The target is glutathione transferase from Strongyloidea, possibly a single domain of it: MQDKLFKEVFLPARDKFFGFMTKFLKESKSGYLVGDSLTFADLYLAETSAEFAKDFPSTYDGFPEVKAHAEKIRSIPALKKWIETRPVTKF

The starting antibody Fv, with its heavy and light chains each numbered sequentially, is: VH: EVQLVQSGAEVKKPGSSVKVSCKASGGTFSLDVISWVRQAPGQGLEWMGVILIILDITNYAQKFQGRVTITADESTSTAYMELSSLRSEDTAVYYCARLVFDEEHLAFQTYWGQGTLVTVSS VL: NFMLTQPHSVSESPGKTVTISCTRSSGGSGRHIEQWYQQRPGSAPTTVIYDDSNRPSGVPDRFSGSIDSSSNSASLTISGLKTEDEADYYCQSLDVSRLLMVFGGGTKLTVL

Structure prediction before any mutation:
């Protein structure tokens, strides 16, 4: 059930969302989703994709712009320090 | 200068709906995250839901799922919260809260509307 | 989901220091955005600390925020207490990847 839902429901939804985001990122000159500065949408995309990638190494396959974006956003010094110092728990 | 101005107080009957507005000024509305939070008399803050406007993504607290709808109108820079099937325990002050990027500190700061009292009584 | 726990009330004399704790029931996963709000009776909340330790313009530097990862908690510290600091204080955490916001139950600060 879980593997079937993942492959038949979750992955297609991820592909649709990342495909949409890839269009934004290919048009971007700044590397942010919108305009010339960080917005919450950047944080949302970077964090959701990073959460998927923890469990699924193939998360960024076919979406190199989404991967580069996540690396850019999570490397911002203030945000990177926060990520590295927060404990990760098993929910 | 970030400001949020909410619609005025309302008195509603049980079983009806209420739609509260939140007009934003300052910053860029479409880039914002808008949350709705309520506070019953003598109670704490209770989160109802959120909208990430540019992506049109919402998430609602489980307690309100099926009764609450959060929307935004970019042409008027106004967010809305509609709560249906009102009961007396829905009497509360309803707040909108706007998460805005602070470029100087690379951090997100919340700004609050003034609140809207909704009273549900027969 | 997770919960945020605050003491119901704290009190202290003018000029002294108070610390209000906010403990998360689990550490959560991924990025969280933390904030502290002050609410006086009959008024809307206002932000006194955002994103862990930043102060909005106009908030005195006697307000400070900190995180203790080992105890899975955040703290709001108010030094040099004044009677106008008497208010309710709420911590809040936003789980970014889930778009899930959680509030603490609030702490009533009395300045005697």
């Amino acid at each position: 059930m879980q593997d079937k839902l993942f492959k038949e429901v979750f992955l297609p939804a991820r592909d649709k969302f990342f495909g949409f985001m890839t269009k934004f990122l290919k048009e971007s000159k700044s590397g942010y989703l919108v305009g010339d500065s960080l917005t919450f949408a950047d944080l949302y995309l970077a964090e959701t994709s990073a959460e998927f990638a923890k469990d699924f190494p193939s998360t960024y396959d076919g979406f190199p712009e989404v991967k580069a974006h996540a690396e850019k956003i999570r490397s911002i010094p203030a945000l990177k320090k926060w990520i590295e110092t927060r404990p990760v728990t098993k929910f | 200068e970030v400001q949020l101005v909410q619609s005025g107080a309302e008195v509603k009957k049980p079983g009806s709906s209420v739609k509260v507005s939140c007009k934003a000024s300052g910053g860029t509305f479409s880039l914002d995250v808008i949350s709705w939070v309520r506070q019953a008399p003598g109670q704490g803050l209770e989160w109802m839901g959120v909208i990430l406007i540019i992506l049109d993504i919402t998430n609602y607290a489980q307690k309100f799922q099926g009764r609450v709808t959060i929307t935004a109108d970019e042409s008027t820079s106004t967010a809305y919260m509609e709560l249906s099937s009102l009961r007396s325990e829905d009497t509360a002050v309803y707040y909108c809260a706007r998460l805005v990027f602070d470029e100087e500190h690379l951090a997100f700061q919340t700004y609050w509307g003034q609140g809207t009292l909704v009273t549900v009584s027969s | 989901n997770f919960m945020l726990t605050q003491p119901h009330s704290v009190s202290e004399s003018p000029g002294k220091t108070v610390t209000i704790s906010c403990t998360r029931s689990s550490g959560g996963s991924g990025r969280h955005i933390e904030q502290w709000y002050q609410q006086r009776p009959g008024s809307a909340p206002t932000t006194v600390i955002y994103d862990d330790s930043n102060r909005p313009s106009g908030v005195p530097d006697r307000f400070s925020g900190s995180i203790d990862s080992s105890s899975n908690s955040a703290s709001l510290t108010i030094s040099g207490l004044k009677t106008e600091d008497e208010a309710d204080y709420y911590c809040q955490s936003l789980d970014v990847s889930r778009l899930l916001m959680v509030f603490g139950g609030g702490t009533k600060l009395t300045v005697l």

Nothing here is measured: the structures are predicted, and the effect of each substitution is inferred from how the modelled interface scores.

We begin with light Arg31Asn, which is predicted to be tolerated, with no real change. The arginine lies against target Leu43, Glu47, Leu79, Trp82 and Ile83. The shorter asparagine keeps the packing and backbone hydrogen bond with Glu47, and hydrogen-bonds to the backbone of Leu79. New contacts elsewhere, including a salt bridge from light Asp51 to target Lys81, may offset the lost packing. The start remains the parent, our best design so far.

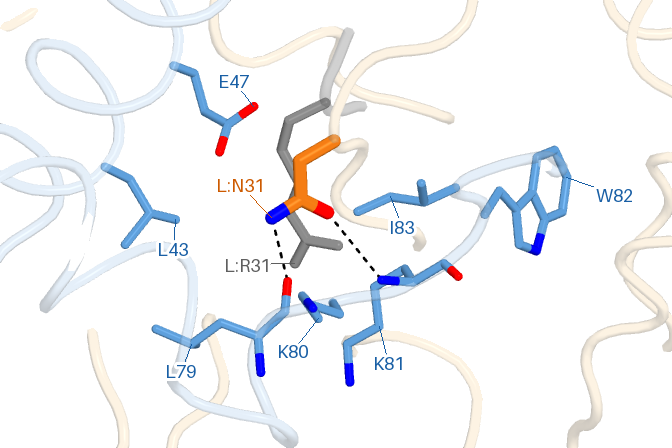
Light Arg31Asn, with the old side chain gray, the new one orange, and target residues including Glu47, Leu79 and Trp82 blue. These views use one predicted model apiece and draw its polar contacts as dashes; the text counts only contacts that most of the models share.

Light Gly28Ser scores level with the parent. The glycine's backbone hydrogen bond to target Thr89 disappears, and the serine only grazes target Glu84 and Arg86. The antibody shifts, and light Glu34 loses its salt bridge to target Arg86. Neither polar link seems essential, and the parent stays as it is.

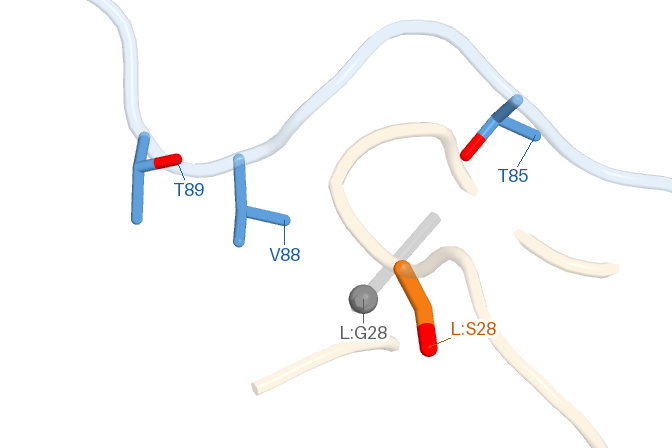
Light Gly28Ser beside target Thr85, Val88 and Thr89.

With heavy Ile54Leu, in CDR-H2, predicted affinity rises. Isoleucine hardly reaches target Val34 and Ala41, whereas leucine settles against Val34. The two are the same size, but leucine branches farther from the backbone, which probably suits this nonpolar spot. The gain comes despite a few losses elsewhere, including that same light Glu34 salt bridge. This variant becomes the parent.

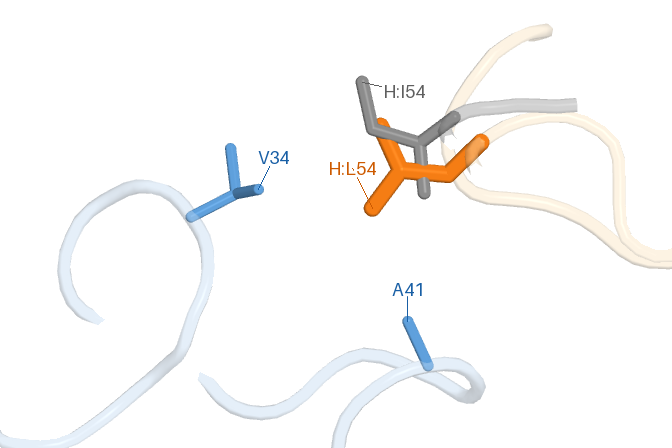
Heavy Ile54Leu with target Val34 and Ala41.

The next trial combines heavy Leu99Tyr, heavy Leu106Trp and light Glu34Asp, and is inferior by the score. In CDR-H3, Leu99 rests on target Phe40, while the larger, more polar tyrosine finds no stable partner. The tryptophan keeps target Ala78 and adds Leu38 and Ile76, and either acid at light 34 merely brushes target Trp82. Losing the Phe40 contact is a plausible cause, but the three effects cannot be separated. None is kept.

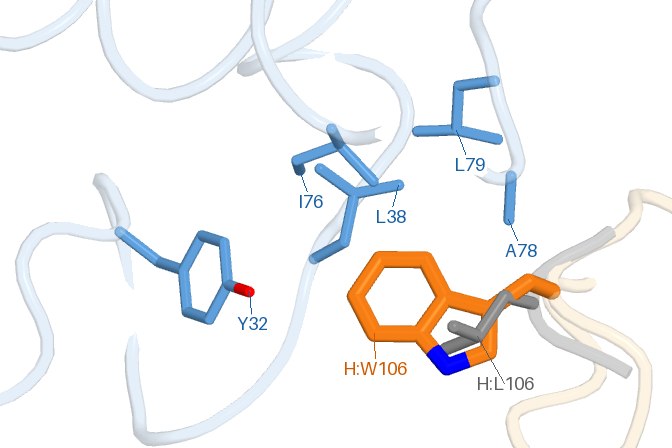
Heavy Leu106Trp among target residues including Leu38, Ile76 and Ala78.

Now light Arg31Asn returns, on the parent carrying heavy Leu54, and scores below it. In this parent the arginine forms a salt bridge with target Glu47, besides a backbone hydrogen bond. The neutral asparagine makes neither, and simply lies against target Glu47 and Ile83. The starting design lacked that salt bridge, which may be why the same substitution costs more here. The parent is unchanged.

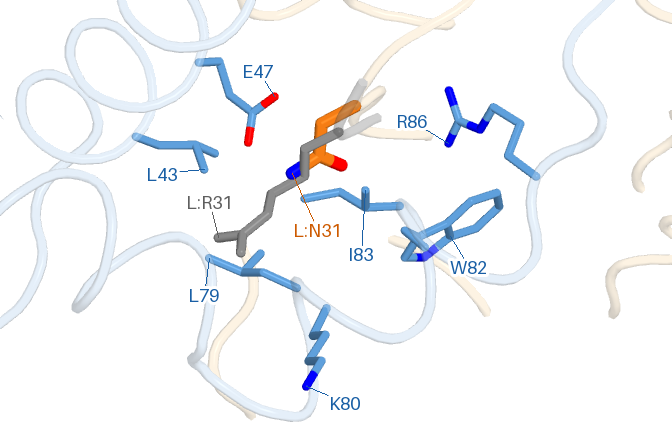
Light Arg31Asn near target Leu43, Glu47, Leu79 and Ile83.

Light Leu99Ile, in CDR-L3, is predicted to be damaging. Both isomers contact target Phe40 and Tyr44. Elsewhere, heavy Leu52 loses target Ala41, but other contacts appear, so the contacts offer no clear explanation. We keep the leucine.

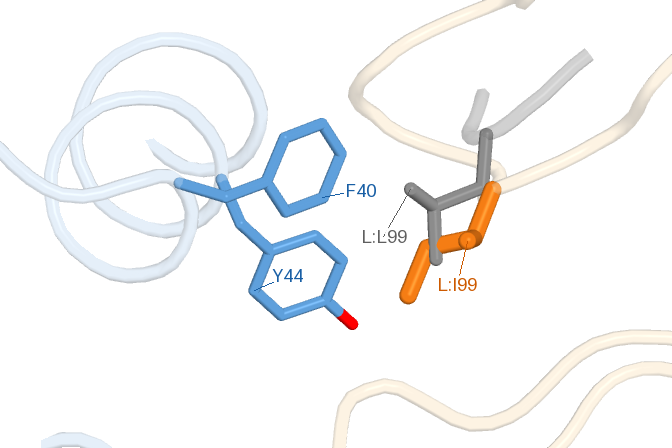
Light Leu99Ile with target Phe40 and Tyr44.

For light His32Asn, in CDR-L1, predicted affinity holds steady. The histidine packs against target Trp82 and hydrogen-bonds to it, while the asparagine only skims Trp82 and Arg86. Neighbouring light Arg31 takes up contact with the tryptophan, perhaps covering the loss. The substitution is not carried forward.

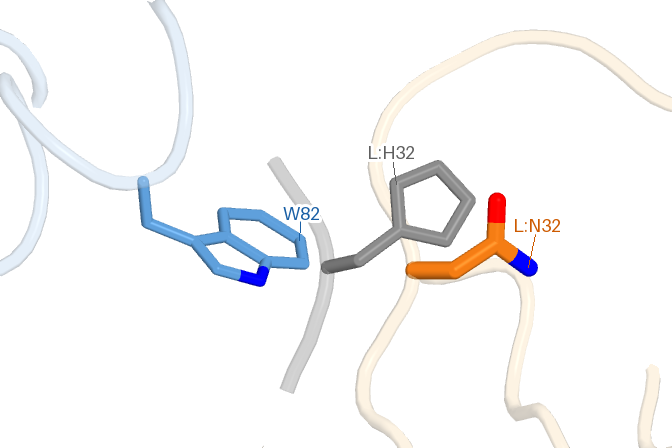
Light His32Asn next to target Trp82.

Moving to CDR-L2, light Asp52Gln scores below the parent. The aspartate pairs with the positive charge of target Lys81. Glutamine, longer and uncharged, makes only glancing contact with target Trp82 and Thr85, and light His32 also loses its packing on Trp82. A negative charge seems useful beside this basic part of the target, and the aspartate stays.

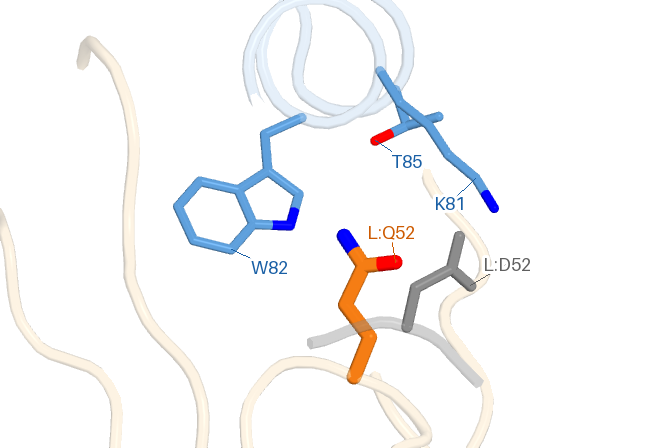
Light Asp52Gln with target Lys81, Trp82 and Thr85.

With light Val96Phe, predicted affinity falls sharply. This CDR-L3 valine nestles among target Phe40, Leu43 and Glu47, along one face of a helix. The variant cannot be placed reliably on the target, so we have no new contacts to inspect. Most likely an aromatic ring is too large for a space that valine fits. The parent stands.

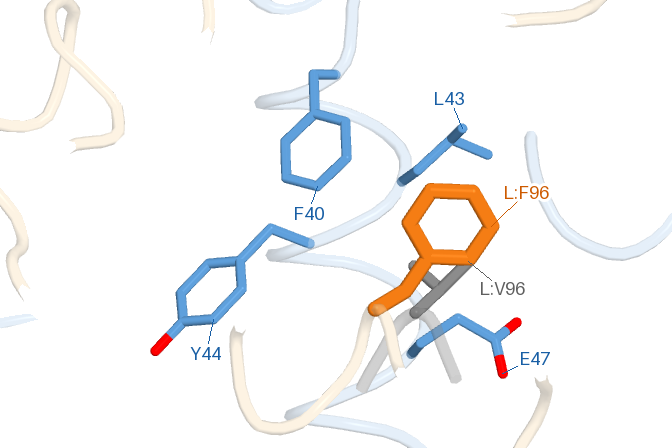
Light Val96Phe with target Phe40, Leu43, Tyr44 and Glu47.

Heavy Val33Leu, heavy Leu106Met and light Glu34Ile together score about the same as the parent. Leucine at heavy 33 preserves the contact with target Phe40, and the flexible methionine reaches target Ile76 as well as Ala78. The isoleucine gives up a faint touch on target Trp82, while light Ile33 loses Phe40 and light Arg31 loses its backbone hydrogen bond to target Glu47. Gains and losses may cancel, and the set is left behind.

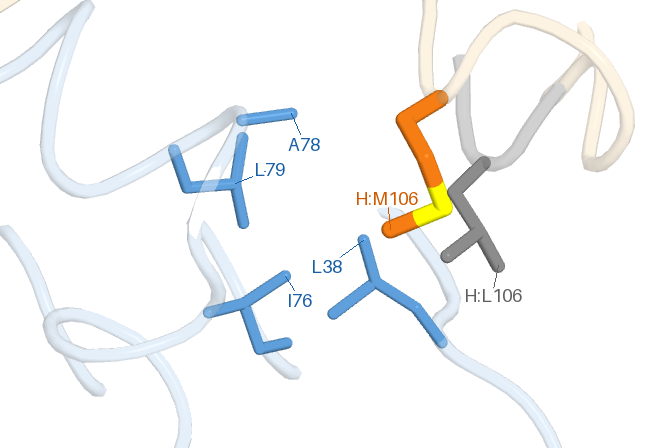
Heavy Leu106Met among target Leu38, Ile76, Ala78 and Leu79.

Heavy Leu52Ile is predicted to be tolerated, without advantage. Leucine covers target Phe40, Ala41 and Tyr44, and isoleucine lets go of the alanine but holds both rings. Either aliphatic shape appears adequate for this aromatic surface. The parent keeps its leucine.

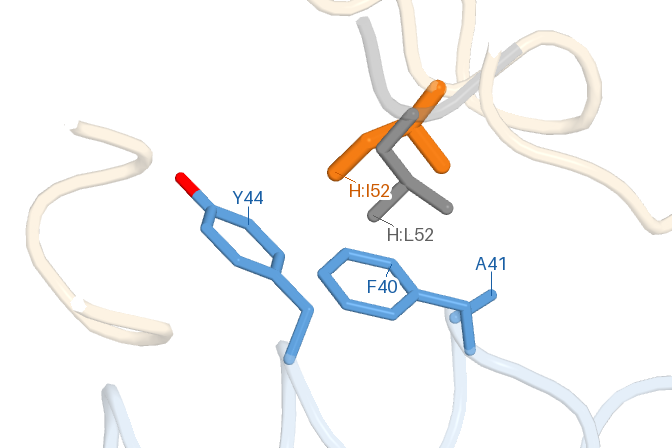
Heavy Leu52Ile beside target Phe40, Ala41 and Tyr44.

Back in CDR-H3, heavy Glu103Ser is far inferior by the score. The glutamate hydrogen-bonds to Ser37 in a target loop, and with serine the prediction settles on no dependable binding arrangement. Serine may be too short to span the gap, although a lost hydrogen bond hardly explains so large an effect. Glutamate is retained.

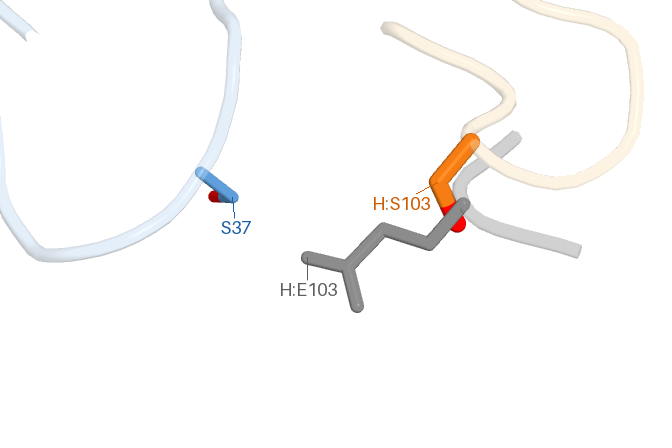
Heavy Glu103Ser with target Ser37.

Light Asp95Lys, a charge reversal in CDR-L3, is predicted to be advantageous. The aspartate has no consistent partner on the target. Lysine forms a salt bridge with target Glu51, and nearby light Ser97 gains a hydrogen bond to the same residue. A long, positive side chain plausibly complements this acidic stretch of helix better than a short, negative one. Lys95 joins heavy Leu54 in the new parent.

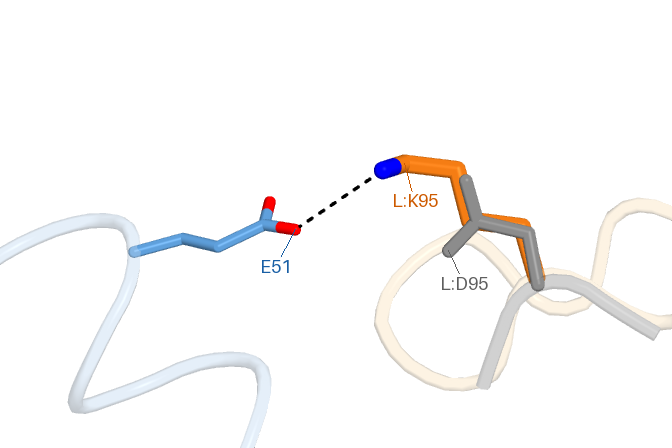
Light Asp95Lys with target Glu51.

The trial combining heavy Phe101Val, light Arg31Asn and light Arg98Trp scores above that parent. Valine retains little of the phenylalanine's contact with target Leu38. The tryptophan just grazes target Glu51, where the arginine had no steady contact. Asparagine at light 31 trades the salt bridge with target Glu47 for a hydrogen bond, and leaves target Leu43 and Leu79 for Trp82 and Arg86.

The antibody also shifts, bringing heavy Leu54 onto target Phe24, and heavy Leu106 and Phe108 onto target Leu38. This new seating may explain the gain, but no single substitution can take the credit. Notice that light Arg31Asn alone was neutral in one background and unfavorable in another. All three substitutions pass into the parent.

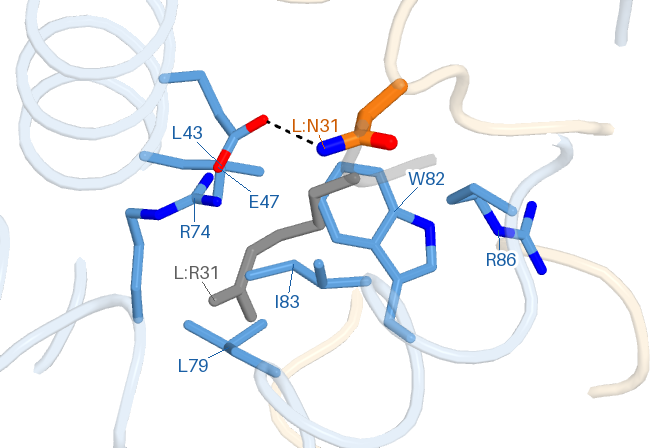
Light Arg31Asn among target residues including Glu47, Trp82 and Arg86.

With heavy Leu99Phe, light Asp51Asn and light Leu99Arg, predicted affinity falls steeply. In the parent both leucines lean on target Phe40, while the aspartate scarcely meets target Trp82. The variant yields no trustworthy complex. Forcing a charged arginine against a hydrophobic patch could be costly, as could crowding it with phenylalanine, but the trial isolates neither. We stay with the parent.

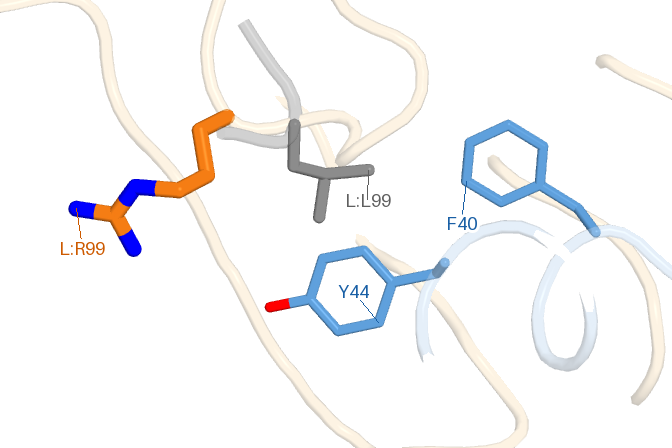
Light Leu99Arg, laid onto the parent's pose, with target Phe40 and Tyr44.

Light Glu34Leu scores on a par with the parent. The glutamate is only just within reach of target Arg86, whereas leucine packs against target Trp82. As the antibody shifts, light Leu4 and Arg24 also engage that tryptophan, and light Asn31 releases it. The added contacts bring no clear benefit, and the substitution is not adopted.

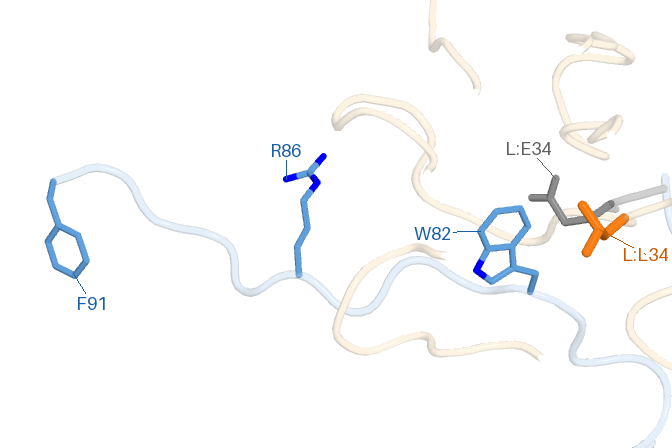
Light Glu34Leu near target Trp82, Arg86 and Phe91.

The best design overall therefore carries heavy Ile54Leu and Phe101Val, with light Arg31Asn, Asp95Lys and Arg98Trp. It is far superior to the start by the score, and its interface is predicted with confidence.

Its sequence is: VH: EVQLVQSGAEVKKPGSSVKVSCKASGGTFSLDVISWVRQAPGQGLEWMGVILILLDITNYAQKFQGRVTITADESTSTAYMELSSLRSEDTAVYYCARLVVDEEHLAFQTYWGQGTLVTVSS VL: NFMLTQPHSVSESPGKTVTISCTRSSGGSGNHIEQWYQQRPGSAPTTVIYDDSNRPSGVPDRFSGSIDSSSNSASLTISGLKTEDEADYYCQSLKVSWLLMVFGGGTKLTVL

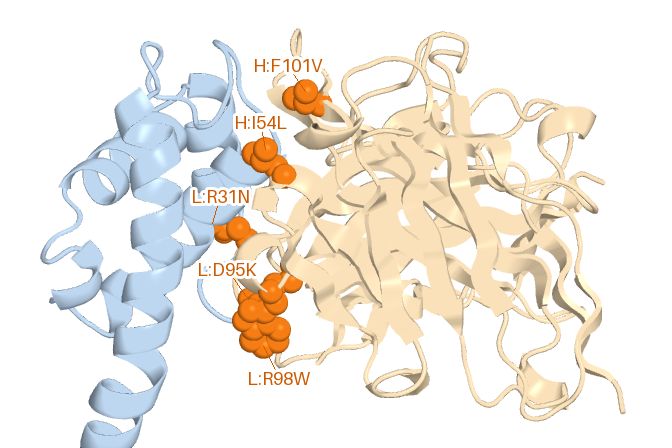
The whole final complex, with the target pale blue, the binder pale orange, and side chains that differ from the start as orange spheres.

So what does this target want from a binder? The predictions favor a largely aliphatic surface around target Phe40, Leu43 and Tyr44, supplied by heavy Val33, Leu52, Leu55, Ile57, Leu99 and Phe108, and light Leu94, Val96 and Leu99. Shape matters within it: leucine is preferred to isoleucine at heavy 54, beside target Val34, and at light 99, while heavy 52 accepts either.

Around that core, they favor matched polar partners: glutamate at heavy 103 for target Ser37, lysine at light 95 for target Glu51, and aspartate at light 52 for target Lys81 or, in the final pose, Arg86. The choice at light 31, facing target Glu47, depends on the surrounding sequence, and light 28, 32 and 34 show some latitude.

They argue against a bulky ring at light 96, against removing the acids at heavy 103 or light 52 and, less certainly because these came in combinations, against an aromatic at heavy 99 or a charge at light 99.